Side-chain replacements in a nanobody against a PIN domain protein

The target is a PIN domain-containing protein from Alphaproteobacteria: MRLLLDTHILLWATLATARLSRGERACLDAATEGVTVSAVALWELRLKWSTLHASGERKGPASPQVVAAAVEDIGWPMLPLLPRHAIAPLDPPLDHRDPFDELLLVQAQVEGCRLLTRDARLLGDPLAIGG

The starting nanobody, numbered sequentially rather than by an antibody scheme: QVQLQESGGGSVQAGGSLRLSCVASGSSGKLAFMDWYRQAPGKQRELVAGILSFGYILYGDFVKGRFTISRDNAKNTVYLQMDSLKPEDTAVYYCAAGFRPPGRIPTDYWGHGTQVTVSS

Folding the sequences together gives this model.
């Protein structure tokens, strides 16, 4: 199967693999047709990295540059955001809307991937796969 | 082969403190992270605290400022200072570390665990 990673899975797969579940690691190992990383996930990381808690600490653990460099070293291809991703309707529609979640699912639909996620709100979608 | 060894576990009264240590030996490749996990009987293993190679620290929600993770890079050692201990902190505490070979995601290594027992 071919996998697309949601932002949390991407973060832990590149930086702290012990934080992945056994099932999530098994999904990564079973991705014989490859693992793909979305530029949309890097954009989400950018937003979290540029946002600060009231304490002054960053909300995200790493800059998108750190994660992108790890992706390049691993050899996972980067999927750009293309017009066909931005305009295609999601089928079936997402009940709870988060623009990053919706866009990642549309990319999975258009590109023929499964979206690896731990988000319970997404796991009802036929393209979503959990650990 | 990378080996992880925890120490510092034991028994303590509620409100007390313990300091756990984990030493990584035999390592090759680039250290990516060092984490502490715990598992109580009949429960899922959960992250207590972790530290990434570049110093970012994450705590489990239940910690609520009671525990502090730190690292000595020169010794490949991670510490967990546990203060204000409660009976619900009773568990086996595991060290985990990841080392990243070129062109792959990190390979995970786990210690044997050290028992922490907090009596009321």

Every structure and change in binding described here comes from computation, not from experiment.

We begin with p.Ile51Val, in the binder's CDR2, where Ile51 only grazes the target's Arg19. Would the nanobody bind better or worse after this replacement?

Prediction: Far worse, with no reliable placement on the target. So faint a contact does not explain the loss, though isoleucine may help support the loop from within. The starting design remains the parent sequence.

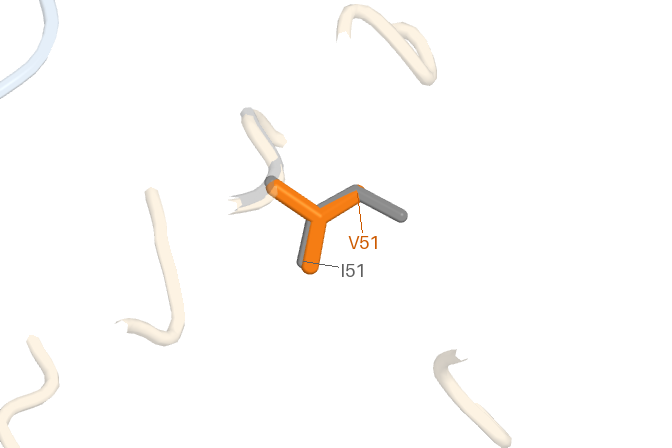
The p.Ile51Val variant laid onto the parent's pose, with the old side chain gray and the new one orange; target residues, otherwise blue, are too distant to appear. These views use one predicted model apiece and draw its polar contacts as dashes; a bond that most other predictions lack is treated as absent in the text.

Now take p.Asp108Ile, in CDR3. Asp108 lies against the target's Thr17 and Ala18, hydrogen-bonds to Thr17 and the Ala18 backbone, and forms a salt bridge with Arg25. Does this variant bind less or more avidly than the parent sequence?

Prediction: Less avidly, so the parent stays. Isoleucine touches all three residues but makes none of the polar bonds. The binder shifts, losing the bonds from its Asp35, Tyr37 and Gly103 to the target's Arg19, Ala18 and Asp73, respectively. The acidic group probably helps hold the wider interface in register.

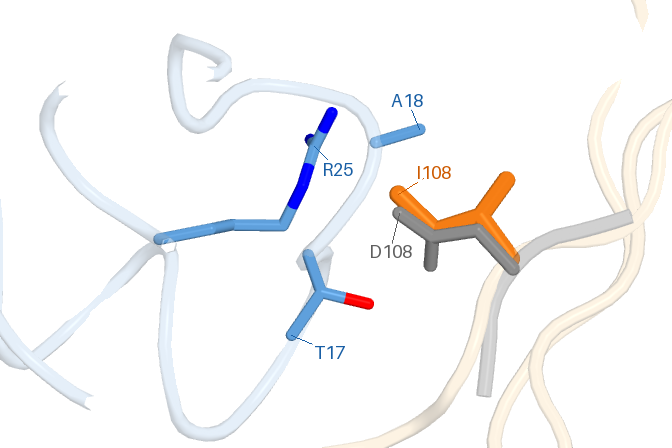
The p.Asp108Ile replacement beside target Thr17, Ala18 and Arg25.

In p.Leu52Tyr + p.Arg104Gly, two loops change at once. Leu52 in CDR2 rests on the target's Leu15, while Arg104 in CDR3 hardly reaches the target's Ile74. Does the pair leave binding intact?

Prediction: No, it severely impairs binding, and no convincing complex forms. Tyrosine may be too bulky, or glycine may loosen CDR3, but this round cannot separate the two. Neither is kept.

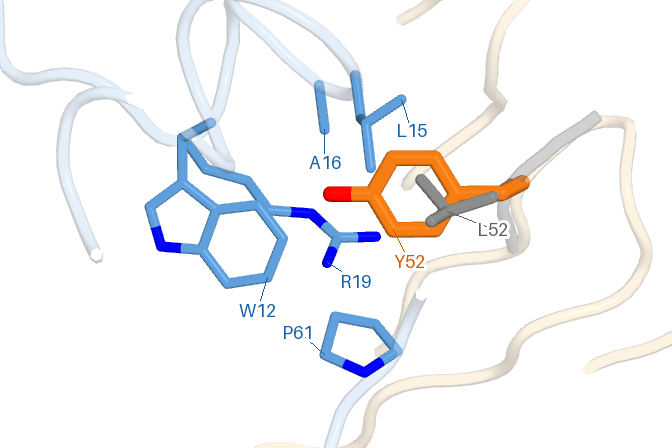
The p.Leu52Tyr replacement laid onto the parent's pose, with target Trp12, Leu15, Ala16, Arg19 and Pro61.

Consider p.Tyr56Thr. The ring of this CDR2 tyrosine leans on a target loop at Gly60 and Pro61. How does the replacement change binding?

Prediction: It boosts binding. Threonine still touches the target's Pro61 and adds a hydrogen bond to its backbone. A short polar side chain seems to suit this loop, where backbone atoms are available as partners. The variant becomes the parent sequence.

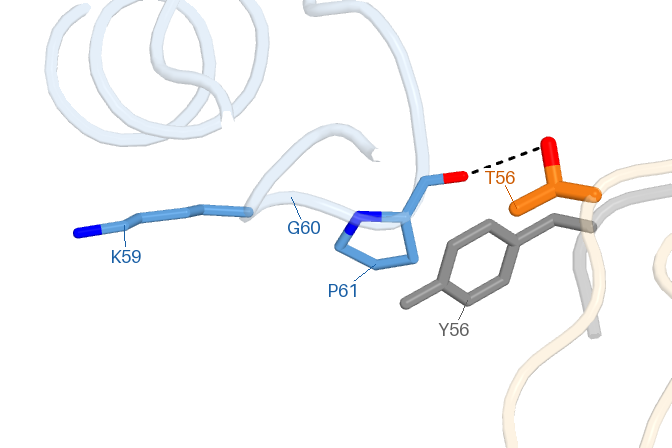
The p.Tyr56Thr replacement beside target Lys59, Gly60 and Pro61.

With p.Asp108Glu we lengthen by one carbon the binder's acid that bonds to target Thr17, Ala18 and Arg25. How would you characterise the effect?

Prediction: Favourable: binding improves, and Glu108 joins Thr56 in the parent sequence. In this model glutamate lies against the target's Thr17 and Ala18 without aspartate's polar bonds, while the binder's Pro106 gains a contact with target Thr14. The contacts explain the gain poorly. Perhaps the extra length lets CDR3 settle while keeping a negative charge near the target's Arg25.

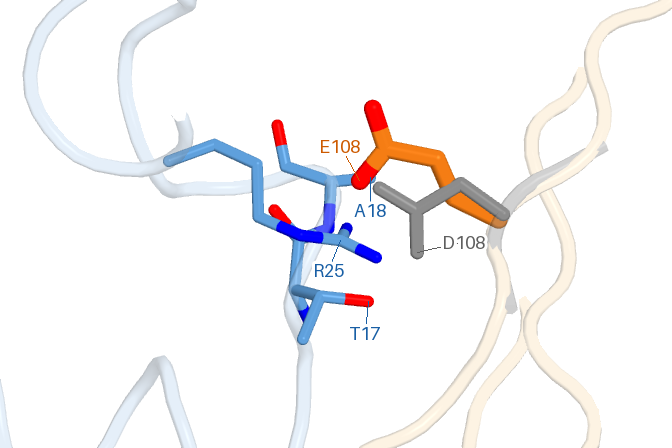
The p.Asp108Glu replacement beside target Thr17, Ala18 and Arg25.

Next, p.Glu108Leu puts a hydrocarbon where glutamate meets the target's Thr17 and Ala18. Suppose we need a binder at least as good as the parent sequence. Does this variant clear that bar?

Prediction: No, it falls far short, and its position on the target becomes uncertain. As with isoleucine earlier, hydrophobic contact appears to be a poor substitute for the acid. Glu108 stays.

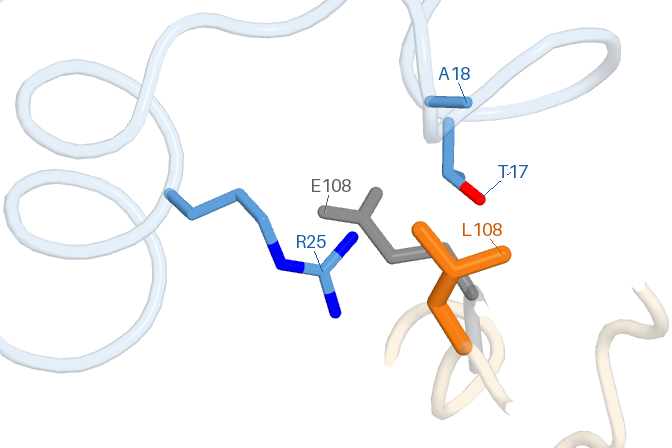
The p.Glu108Leu replacement with target Thr17, Ala18 and Arg25.

The replacement p.Glu108Gln turns that same glutamate, lying against target Thr17 and Ala18, into a neutral amide of similar shape. Would the nanobody bind better or worse?

Prediction: Much worse, with no dependable bound arrangement, so we again keep glutamate. Glutamine has the same reach and can form hydrogen bonds, which points to negative charge as the missing ingredient, plausibly because it attracts the target's Arg25.

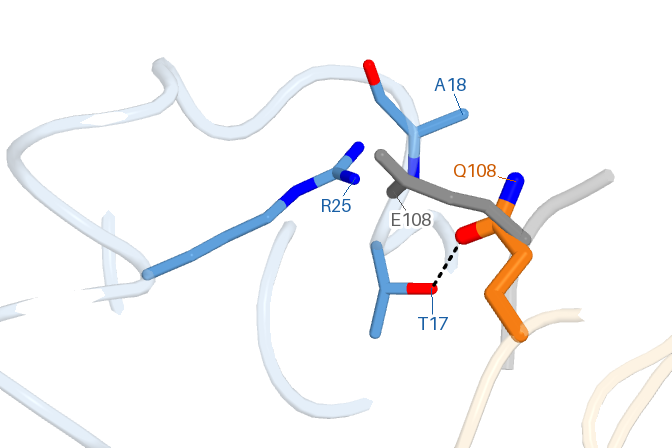
The p.Glu108Gln replacement with target Thr17, Ala18 and Arg25.

Turn to CDR1 and p.Phe33Asn + p.Asp35Tyr. The binder's Phe33 covers target Ala16, Thr17 and Ala18, and its Asp35 forms a salt bridge with target Arg19. Can you tell me whether this variant binds less or more avidly than the parent sequence?

Prediction: Far less avidly. No trustworthy complex emerges, and the pair is dropped. It removes both a broad nonpolar surface and a charge partner for the target's Arg19. Either loss could be responsible, as could the bulk of the tyrosine.

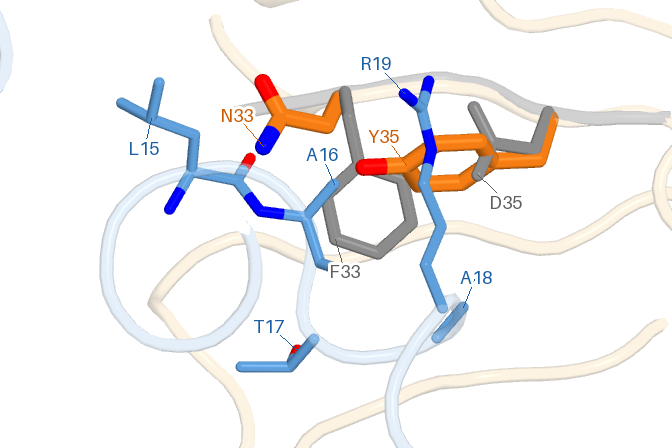
The p.Phe33Asn + p.Asp35Tyr variant laid onto the parent's pose, with target Leu15 through Arg19.

In p.Gly103Tyr, a ring is added to a CDR3 residue whose backbone hydrogen-bonds to the target's Asp73. Does this leave binding intact?

Prediction: No, it greatly impairs binding, and the nanobody cannot be placed with confidence. Glycine can adopt backbone angles that other residues resist, and the loop may need that freedom, or may simply lack room. The parent is unchanged.

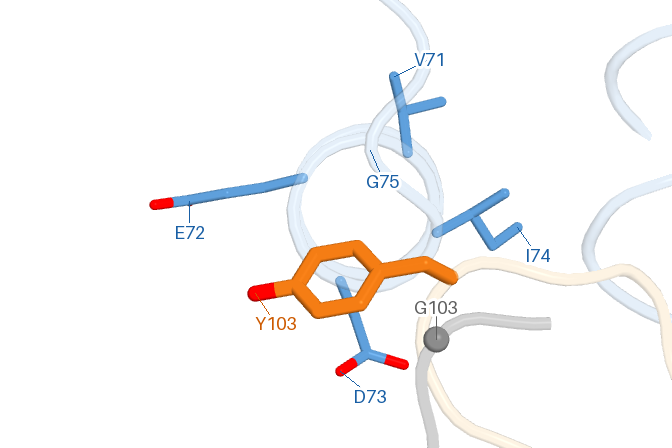
The p.Gly103Tyr variant laid onto the parent's pose, with target Val71 through Gly75.

The same exchange in CDR2 is p.Gly50Tyr, at a glycine that just brushes the target's Arg19. Briefly, what does it do to binding?

Prediction: It erodes binding badly, leaving no well-defined complex, and Gly50 stays. A residue with little contact may matter for the space it leaves: a ring here would probably crowd the target around Arg19.

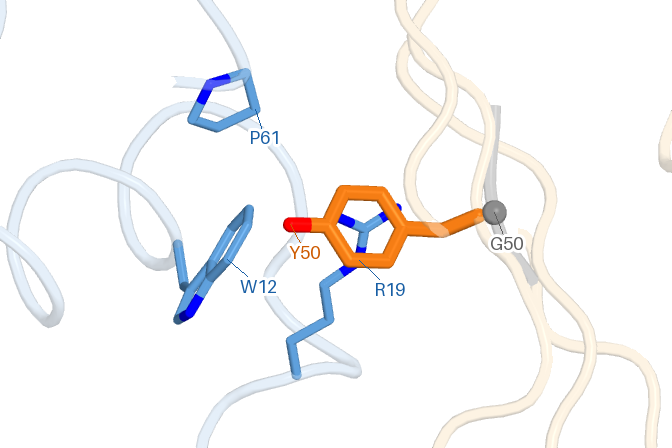
The p.Gly50Tyr variant laid onto the parent's pose, with target Trp12, Arg19 and Pro61.

Still in CDR2, consider p.Ser53Ile + p.Leu58Gln. Ser53 has no lasting contact with the target, and Leu58 sits against the target's Trp12. How would you characterise their joint effect?

Prediction: Favourable: binding improves, and both enter the parent sequence. The binder's Gln58 hydrogen-bonds to target Arg19 and touches Pro61. Its neighbours adjust: Leu52 reaches target Pro61, Thr56 gains contact with target Trp49 and a backbone-to-backbone hydrogen bond with Pro61, and Phe54 lets go of target Leu15 and Ala62. Glutamine is the tempting explanation, since an amide can accept a hydrogen bond from arginine. Yet Ile53, though it makes no steady contact either, may shape the loop, so the credit belongs to the pair.

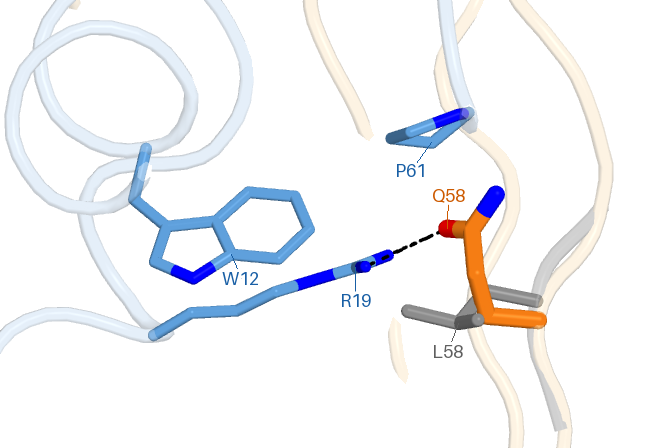
The p.Leu58Gln replacement beside target Trp12, Arg19 and Pro61.

With p.Gly103Leu we return to the CDR3 glycine whose backbone bonds to target Asp73. We need a binder that at least matches the parent sequence. Does this one?

Prediction: No, it falls far short and is set aside. Leucine makes a backbone-to-backbone hydrogen bond with the target's Asp73, while the binder's Leu52 loses target Pro61. These modest changes hardly account for the drop. Together with the tyrosine result, it suggests that the loop depends on glycine's flexibility or small size.

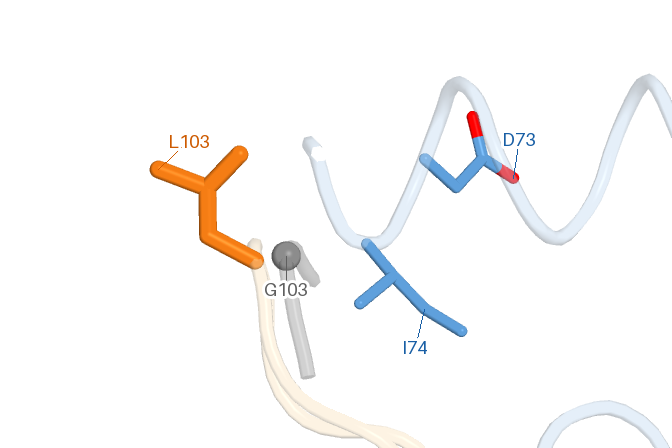
The p.Gly103Leu replacement beside target Asp73 and Ile74.

Now take p.Phe54Leu, at a CDR2 ring that currently rests on Val66 in a target helix. Would the nanobody bind better or worse?

Prediction: Neither, it should be similar. Leucine keeps the contact with target Val66, although the binder's framework Leu47 slips away from target Arg19. This patch seems content with a hydrophobic partner that is not aromatic. With no clear gain, the parent retains Phe54.

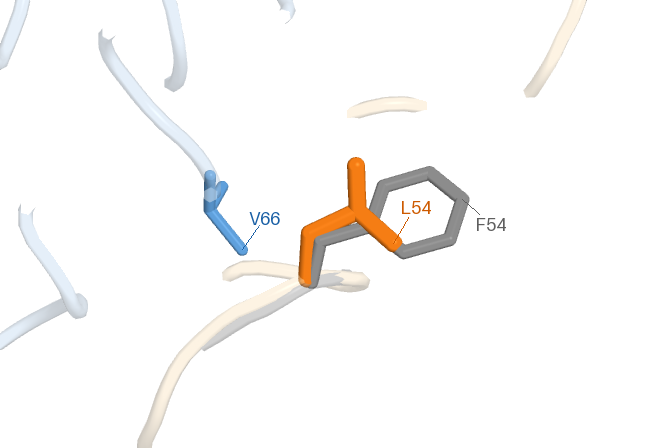
The p.Phe54Leu replacement beside target Val66.

The opposite exchange, p.Leu52Phe, falls on the CDR2 leucine that now sits among the target's Trp12, Leu15 and Pro61. Does the variant bind less or more avidly than the parent sequence?

Prediction: Far less avidly, so Leu52 stays. The ring keeps target Leu15 and Pro61 and reaches Ala16 and Arg19, but gives up Trp12. Elsewhere the binder's Tyr37 loses its hydrogen bond to target Ala18, and its Leu47 and Thr56 part from target Arg19 and Trp49, respectively. The larger side chain probably acts as a wedge, gaining contacts at its neighbours' expense. That would also fit the earlier pair containing Tyr52.

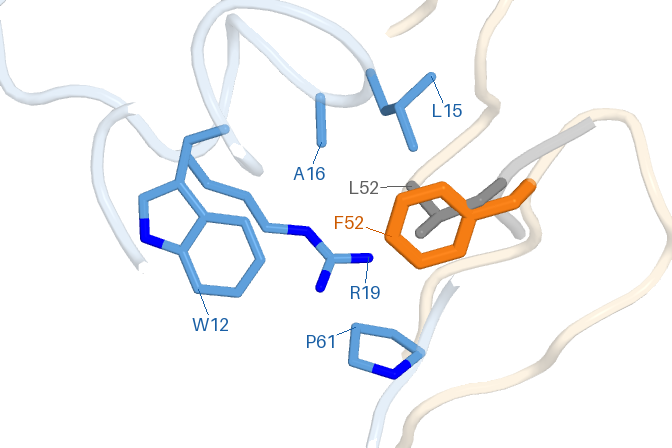
The p.Leu52Phe replacement among target Trp12, Leu15, Ala16, Arg19 and Pro61.

In CDR3, p.Pro106Phe replaces a proline that nestles against the target's Thr14 and Thr17 and hydrogen-bonds through its backbone to Thr17. Is binding left intact?

Prediction: No, it is heavily impaired, and no credible docking remains. Proline likely holds the backbone in position for that bond while fitting closely against the target's helical surface, which a large projecting ring would struggle to do. We keep Pro106.

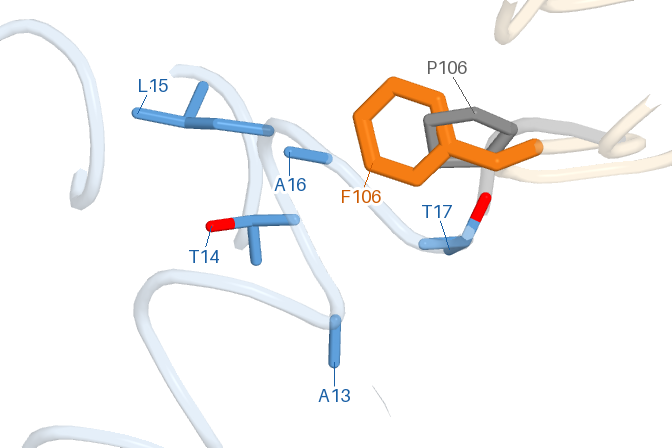
The p.Pro106Phe variant laid onto the parent's pose, with target Ala13 through Thr17.

Consider p.Ala32Val, which adds two methyl groups to a CDR1 residue in glancing contact with the target's Leu15. How does binding change?

Prediction: It erodes, and Ala32 stays. Valine still only skims target Leu15. The binder's Arg100 gains contact with target Ala70, and its Gly103 now bonds to the backbone of target Asp73. Meanwhile, its Tyr37 loses the hydrogen bond to target Ala18, and its Leu47 leaves target Arg19. The branched side chain may nudge nearby loops and so tilt the interface.

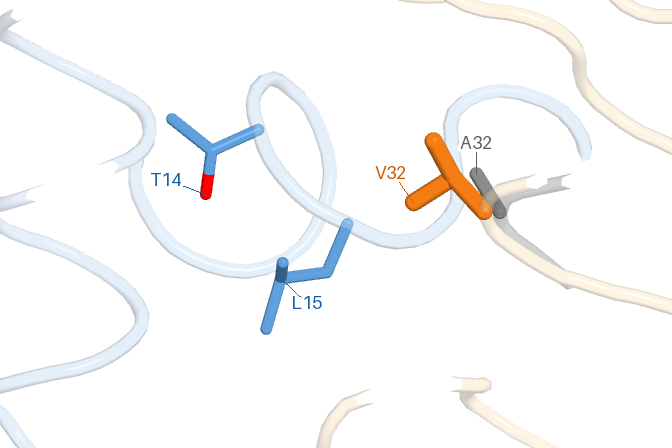
The p.Ala32Val replacement beside target Thr14 and Leu15.

The best design overall carries p.Ser53Ile + p.Tyr56Thr + p.Leu58Gln + p.Asp108Glu. It is predicted to bind far better than the starting nanobody, and its interface is modelled with confidence.

Its sequence is: QVQLQESGGGSVQAGGSLRLSCVASGSSGKLAFMDWYRQAPGKQRELVAGILIFGTIQYGDFVKGRFTISRDNAKNTVYLQMDSLKPEDTAVYYCAAGFRPPGRIPTEYWGHGTQVTVSS

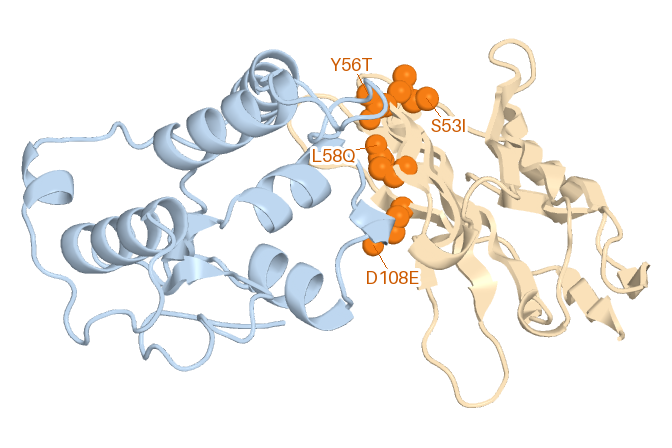
The whole final complex, with the target pale blue, the binder pale orange and the side chains that differ from the start as orange spheres.

What, then, does this target want from a binder? The predictions favour a close grip on its stretch from Ala16 to Arg19. The binder's Phe33 and Pro106 and its framework Tyr37, Leu47 and Trp110 cover that stretch, and its Asp35 pairs with target Arg19. Binder position 108 does best with an acid, glutamate ahead of aspartate. In the final model, Glu108 does make a hydrogen bond to target Thr17 and a salt bridge with Arg25.

Around the target's Pro61, the predictions favour leucine at binder position 52, a small hydrogen-bonding threonine at 56, and glutamine at 58, tested only alongside Ile53. Either phenylalanine or leucine at 54 serves the target's Val66. In CDR3, Arg100 and the Gly103 backbone hold target Asp73, while Ile105 lies against a patch including target Ile74 and Trp76. The case for the binder's Arg100, Ile105 and framework residues rests on modelled contacts alone.

The predictions argue against removing the charge at binder position 108, putting bulky side chains in place of Gly50, Gly103 or Pro106, placing a ring at 52, or exchanging Phe33 and Asp35 together for asparagine and tyrosine. They also favour keeping the binder's Ala32 and Ile51, where even a conservative change to valine is costly despite almost no contact with the target.